The target was a type II toxin-antitoxin system RelE/ParE family toxin from Chelativorans.

Target sequence: MAVEIVWSDEAKEDIQRLLDFIAAENLTAAANYVRGLEDACQKLVDFPQAGRLYRDEARCIVFRNHIILYSYEEQTGQALILTVVDGRRDLDTLLVDRP

Starting minibinder sequence: MSRPEKLLKIFQKKLKRLSKKFRPKTLEEKAFVAMKIIEKLAKKFKLSFLEKQLLTVAAAKDPKGPEFRKLMKEIEKELKQ

Predicted complex (target, then binder):
Amino acid sequence: MAVEIVWSDEAKEDIQRLLDFIAAENLTAAANYVRGLEDACQKLVDFPQAGRLYRDEARCIVFRNHIILYSYEEQTGQALILTVVDGRRDLDTLLVDRP
Amino acid sequence: MSRPEKLLKIFQKKLKRLSKKFRPKTLEEKAFVAMKIIEKLAKKFKLSFLEKQLLTVAAAKDPKGPEFRKLMKEIEKELKQ
């Protein structure tokens, strides 16, 4: 079964804000970031359970200065991207704010 | 059958038409027009979320600039696969 990347609304907003920030300085840097992020997503498609188990069913992988938090549902073959956060920021703070 | 439509050419044609009709003045208004075109093209050509977001950000900066045109052509090249 082919794995499908699905972006949550929160993750879409994270990407929009992140790309706006990068592109304000350098559009080429934003394009390179997207290309690298696409490669990271392809690795999730190939190995959806390779991400470090973080909490409950959530897993994370590191891409550049960011942490991609996702969950994988084997029955549907979906890797849901929950959020993309700056790795130097507090990931635990993000998860505390979730409830 | 008609020749395959090119992503950049379709964007430029729609942008010219809508700019003539709505006469956007501010950067925000111009970006809004460009974003609406990109939403339609993303559906038509089945662009990924990341490709759509990158084009949206690039169009907000300069939808007639050389970087935006280059990005459109790169995505167009990938669509031939």

All structures and effects on binding described here were computed from models of the complex, and none was measured.

The first mutant combined L54S with F68V, and its predicted affinity was far lower than that of the starting design, which remained the current lead. Leu54, in binder helix 3, had rested against target Ala30, Ala31 and Val34, whereas Phe68 in helix 4 had only grazed target Leu27. No reliable binding mode emerged, possibly because a small, polar serine could not cover that nonpolar patch.

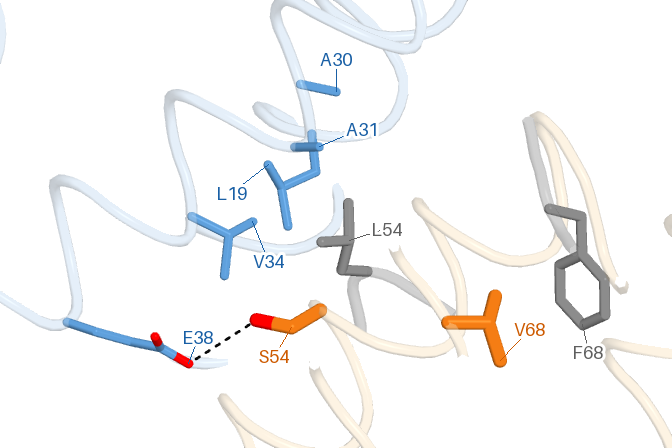
L54S and F68V with target Leu19, Ala30, Ala31, Val34 and Glu38, showing old side chains in gray, new ones in orange and target residues in blue. Dashes in these pictures mark polar contacts in a single prediction; the description keeps to bonds found in a majority of the models.

L50K with K61N was predicted to be severely damaging. In binder helix 3, Leu50 had packed against target Trp7, Leu37 and Glu38, and Lys61 had hydrogen-bonded to the backbone of target Ala23. The mutant could not be placed with confidence. A charge in a largely hydrophobic site, or an asparagine too short to reach the backbone, might have been responsible.

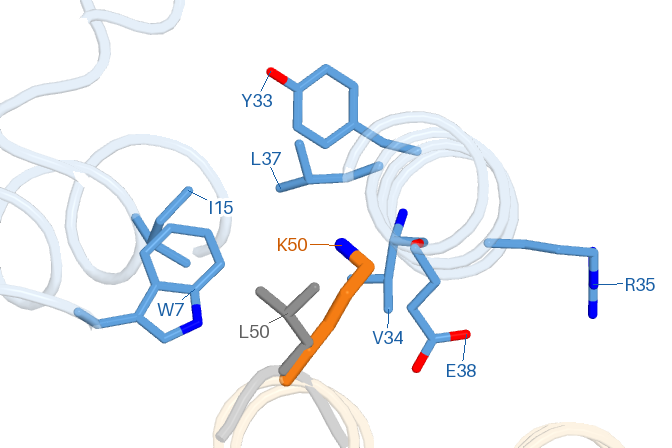
L50K in an overlay, with target Trp7, Ile15, Val34, Leu37 and Glu38.

Pairing L50A with E51F also gave much lower predicted affinity. Binder Glu51 had lain near the like charge of target Glu38, so removing it could have eased repulsion. The pose nevertheless became uncertain, suggesting that alanine left too much of the leucine's site empty or that the adjacent phenylalanine fitted poorly.

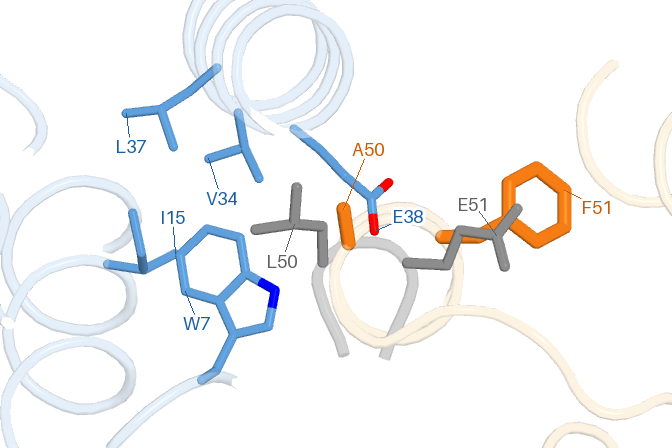
L50A and E51F with target Trp7, Leu37 and Glu38.

For L50D with V57Q, predicted affinity fell far below that of the current lead. Val57 in binder helix 3 had contacted target Leu19, Asp20 and Ala23. No dependable complex was obtained, but in the earlier pose an aspartate at position 50 would have brought negative charge close to target Glu38 while giving up hydrophobic packing.

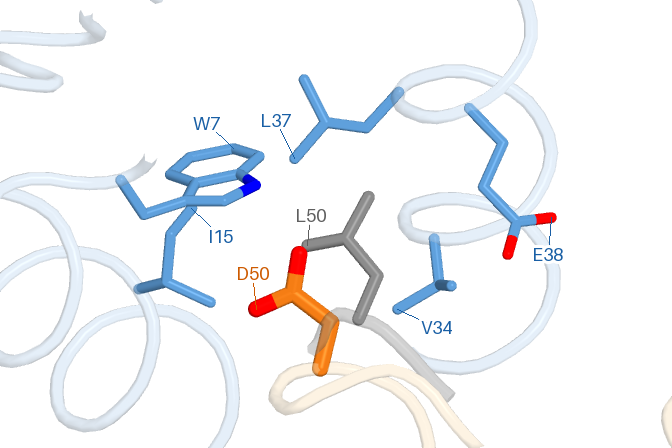
L50D in an overlay, with target Trp7, Leu37 and Glu38.

L50Y with Q53L was predicted to be tolerated, with no clear gain, and was not kept. Binder Tyr50 retained the leucine's partners, reached target Cys41 and hydrogen-bonded to Trp7. Binder Leu53 packed against target Ile15, Gln16 and Leu19, which glutamine had only brushed. The pose shifted, bringing binder Pro4 onto the target but costing several contacts, including the salt bridge from binder Glu74 to target Arg35. Gains and losses may have cancelled.

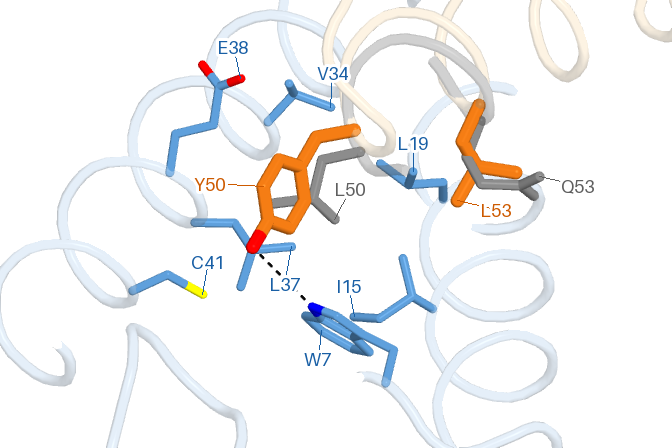
L50Y and Q53L with target Trp7, Ile15, Leu19 and Cys41.

The combination of L50E and A58K was predicted to be highly damaging. Ala58 in binder helix 3 had lain against target Leu27, so both changes put charges where nonpolar side chains had packed. No convincing pose remained, and repulsion between binder Glu50 and target Glu38 may have contributed.

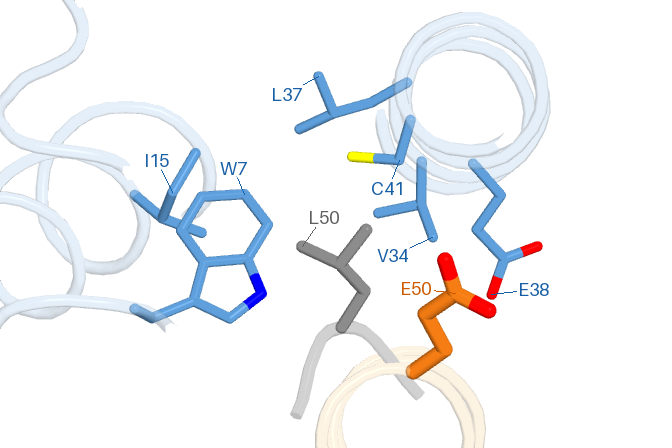
L50E in an overlay, with target Trp7, Leu37, Glu38 and Cys41.

L54A with V57I lowered predicted affinity sharply. Both side chains stayed nonpolar, yet the binding mode was unresolved. Alanine probably fell short of target Ala30, Ala31 and Val34, although crowding by isoleucine near target Leu19 and Asp20 could not be excluded.

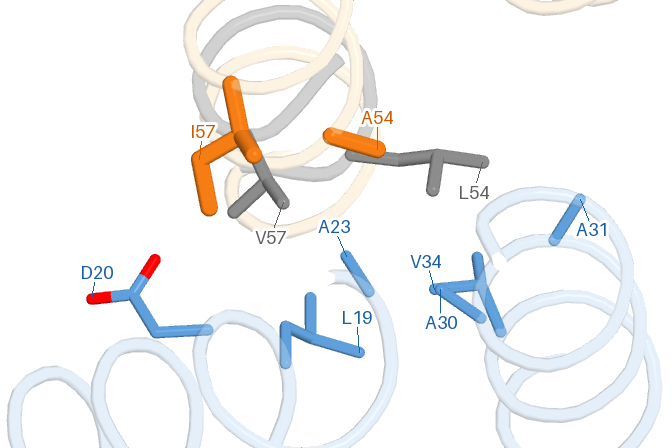
V57I and L54A in an overlay, with target Leu19, Asp20, Ala23, Ala30, Ala31 and Val34.

A mutant carrying L54D and E67Y likewise had far lower predicted affinity. Glu67 in binder helix 4 had packed against target Leu27, but without a trustworthy pose the tyrosine's role was unclear. Burying an aspartate against the nonpolar partners of binder Leu54 was a likely penalty.

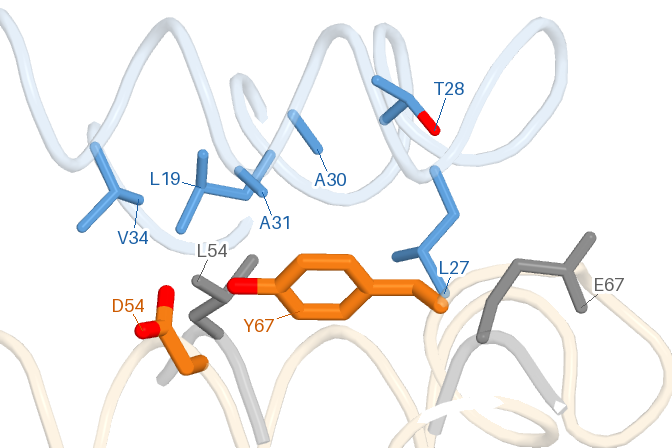
L54D and E67Y in an overlay, with target Leu27, Ala30, Ala31 and Val34.

L50P with L54M was predicted to be strongly damaging. Both well-packed binder leucines were replaced, and the complex became ill-defined. Methionine is a fairly conservative substitute, whereas proline lacks a backbone amide hydrogen and may have disturbed helix 3, but their effects were not separated.

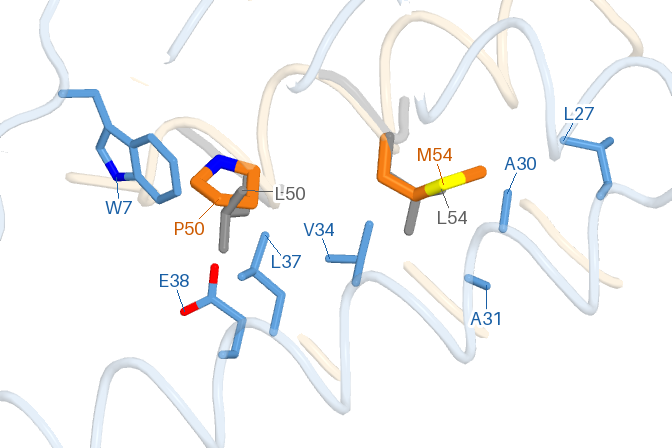
L50P and L54M with target Trp7, Ala30, Val34 and Leu37.

F68I with R69Y was predicted to be advantageous, and this mutant became the current lead. In binder helix 4, Arg69 had made no persistent target contact, whereas Tyr69 packed against target Gln16 and Asp20 and hydrogen-bonded to the latter. Its ring and hydroxyl plausibly suited this polar surface, while Ile68 had no stable target partner. Binder Pro4 gained contact with target Ala31 and Arg35, and binder Leu8 with target Leu27, although the binder's Glu67 packing and Glu74 salt bridge were lost.

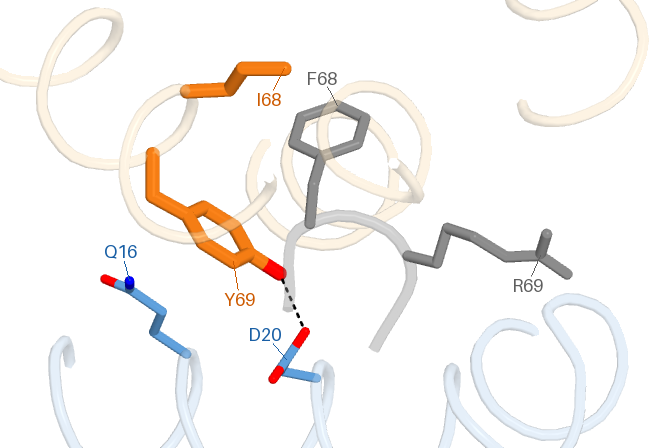
R69Y and F68I in an overlay, with target Gln16 and Asp20.

F49Y with K61M left predicted affinity about the same, and the current lead was retained. Binder Tyr49 met target Trp7, Lys12 and Ile15 just as phenylalanine had, suggesting that either ring served. Binder Met61 packed against target Ala23, replacing the lysine's backbone hydrogen bond there and its contact with target Leu27.

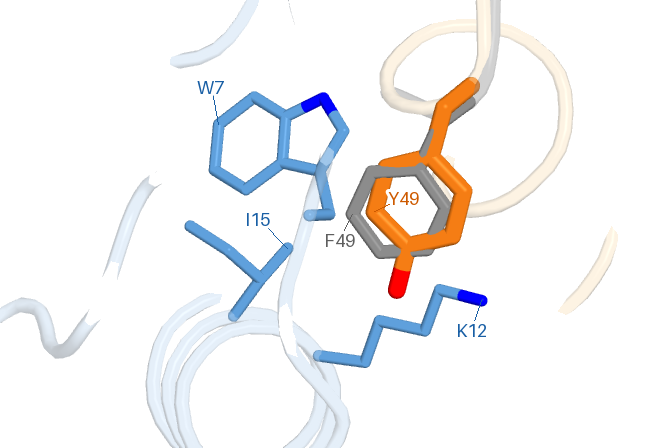
F49Y with target Trp7, Lys12 and Ile15.

With E5K and L54F, predicted affinity dropped steeply. Glu5 in binder helix 1 had only skimmed target Thr28, Ala31 and Asn32, while binder Leu54 had packed against the same target helix. No credible pose was found. The bulkier ring may have fitted poorly, though the charge reversal could also have mattered.

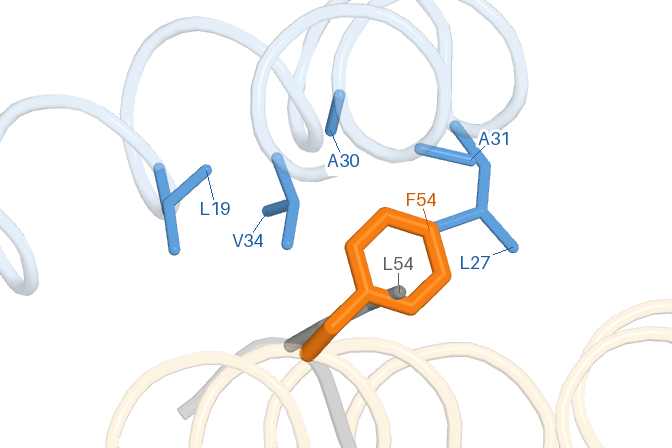
L54F with target Leu19, Leu27, Ala30, Ala31 and Val34.

S2Y with K73T was predicted to be tolerated but offered no advantage and was not carried forward. In the binder's N-terminal loop, Tyr2 packed against target Arg35, which serine had scarcely reached. In helix 4, threonine lost the hydrogen bond from binder Lys73 to target Gln16, perhaps offsetting that gain.

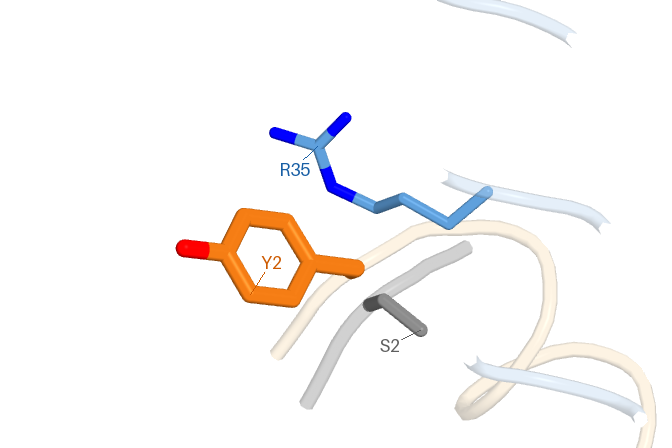
S2Y with target Arg35.

V57S with M72E gave higher predicted affinity, and both changes entered the current lead. Binder Ser57 preserved the valine's packing against target Leu19 and Asp20 and added hydrogen bonds to the side chain and backbone of Asp20. A small hydroxyl group appeared to suit this acidic site, even though some nearby contacts, including binder Ala58 with target Leu27, disappeared. Neither residue at binder position 72 touched the target consistently, but an indirect contribution remained possible.

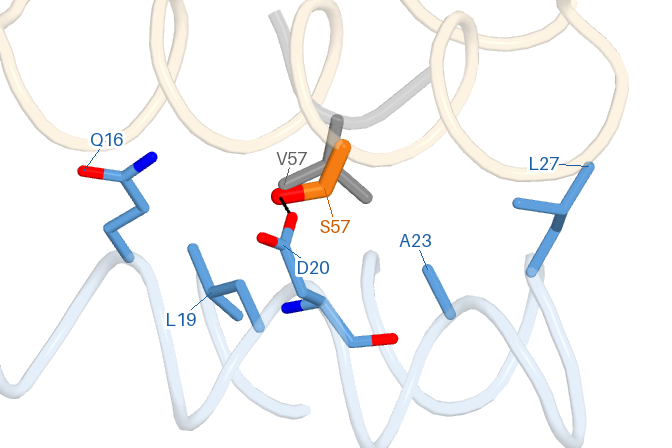
V57S with target Gln16, Leu19, Asp20 and Ala23.

S48D with L50I was predicted to be damaging. Ser48, in a binder loop, had hydrogen-bonded to target Glu38, and aspartate replaced that bond with a pairing of like charges. Binder Ile50 kept target Trp7 and Leu37 and gained Val34, but lost Ile15 and Glu38. Either repulsion or the altered branching could explain the decline.

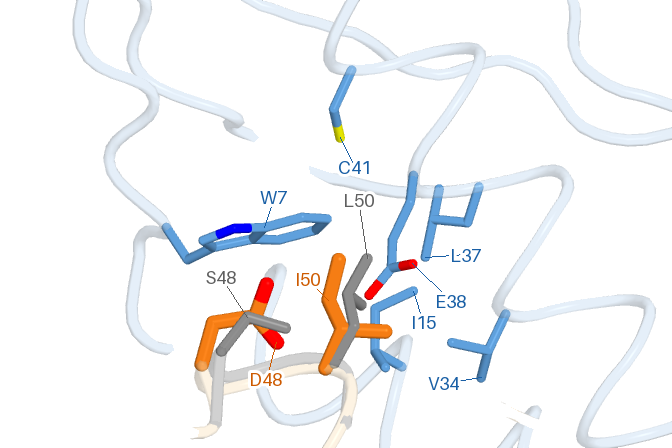
L50I and S48D with target Trp7, Ile15, Val34, Leu37 and Glu38.

The P4V and L54I mutant had far lower predicted affinity than the current lead. Pro4 in binder helix 1 had covered target Ala31, Val34 and Arg35, whereas valine reached only Ala31. Binder Ile54 lost target Ala31, and the bond between binder Ser48 and target Glu38 also vanished. Shape, as well as hydrophobicity, seemed to matter along this target helix.

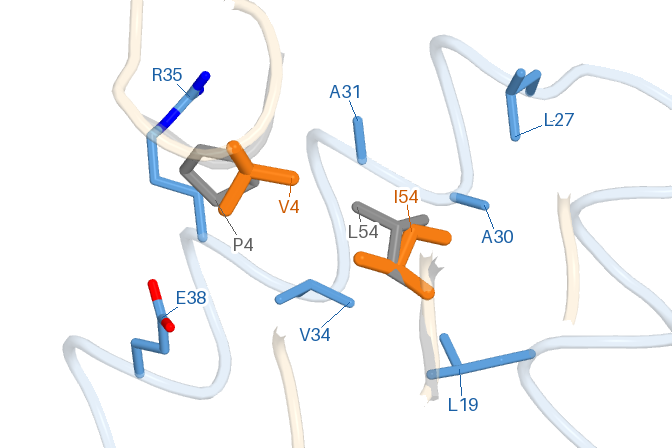
L54I and P4V with target Ala30, Ala31, Val34 and Arg35.

K61V with P63I raised predicted affinity, making this mutant the current lead. Binder Lys61 had by then lain against target Ala24 and Leu27, and valine settled instead on Ala23 and Ala24, a plausible match of small nonpolar groups. Ile63 in binder helix 3 made no lasting target contact. Packing was also gained in helix 4, between binder Pro66 and target Ala24 and between binder Tyr69 and target Asp20 and Phe21, so either change may have helped to seat that helix.

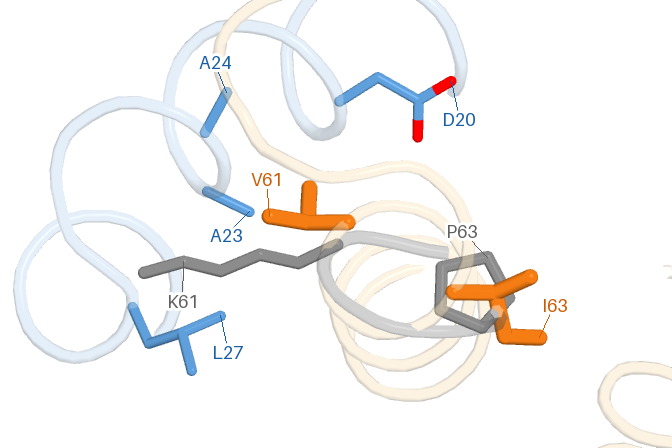
K61V and P63I with target Asp20, Ala23, Ala24 and Leu27.

L50V with L54A was predicted to be damaging. Binder Val50 lost target Ile15 and Glu38 while gaining Val34, and binder Ala54 made only glancing contact with target Leu19 and Val34. New contacts from binder Glu5, Leu8 and Gln12 apparently did not compensate for shortening both leucines.

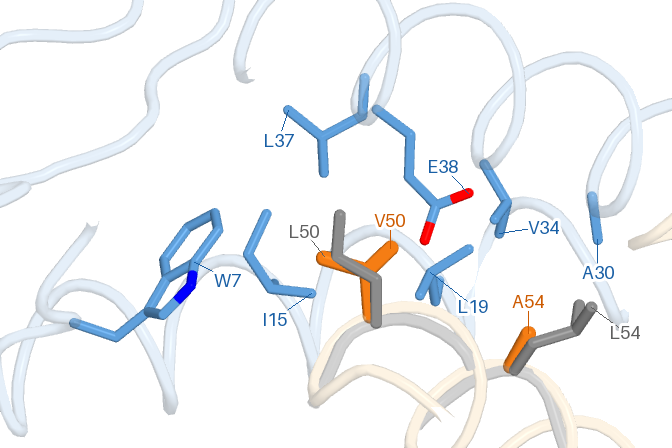
L50V and L54A with target Trp7, Ile15, Leu19, Val34 and Leu37.

For L54F with P66I, predicted affinity was lower. Binder Phe54 still met target Ala30, Ala31 and Val34, so its contacts alone did not explain the result. In binder helix 4, Ile66 hardly reached target Ala24, where proline had packed, and binder Glu72 lost a contact it had acquired with target Phe21. Looser seating of this helix may have contributed.

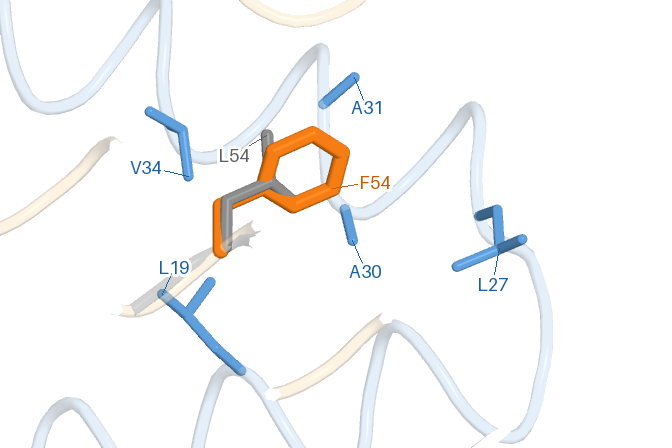
L54F with target Leu19, Leu27, Ala30, Ala31 and Val34.

The best design overall carried V57S, K61V, P63I, F68I, R69Y and M72E. Its predicted affinity was far higher than that of the starting design, and its interface was modelled with confidence.

Final sequence: MSRPEKLLKIFQKKLKRLSKKFRPKTLEEKAFVAMKIIEKLAKKFKLSFLEKQLLTSAAAVDIKGPEIYKLEKEIEKELKQ

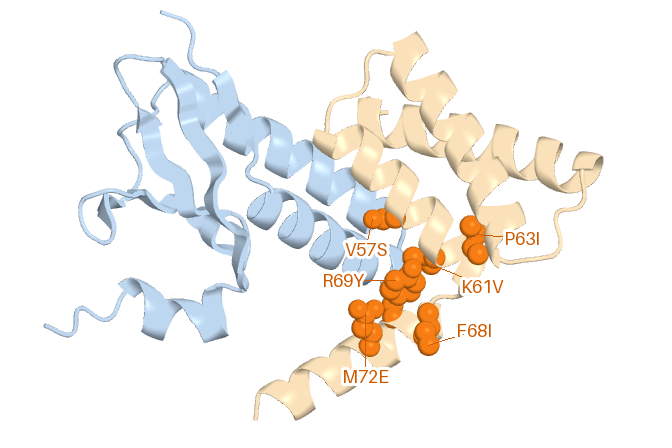
The whole final complex, with the target in pale blue, the binder in pale orange and side chains that differ from the start as orange spheres.

Taken together, the predictions favored a hydrophobic face on binder helix 3, with an aromatic ring at position 49 against target Trp7, Lys12 and Ile15, leucine at 50 against target Trp7 and Leu37, and leucine at 54 against target Ala30, Ala31 and Val34. Every mutant that replaced binder Leu54 fared worse, and at position 50 only tyrosine, accompanied by Q53L, was tolerated. Around this core, the favored binder offered serine at 57 to hydrogen-bond with target Asp20, tyrosine at 69 to cover target Asp20 and Phe21, and a compact valine at 61 over target Ala23 and Ala24. It also kept the packing prolines at 4 and 66.

The predictions disfavored charged, shortened or beta-branched side chains at binder positions 50 and 54, as well as an acidic residue at 48 beside target Glu38. Because every mutant carried two changes, these preferences for individual positions remained inferences.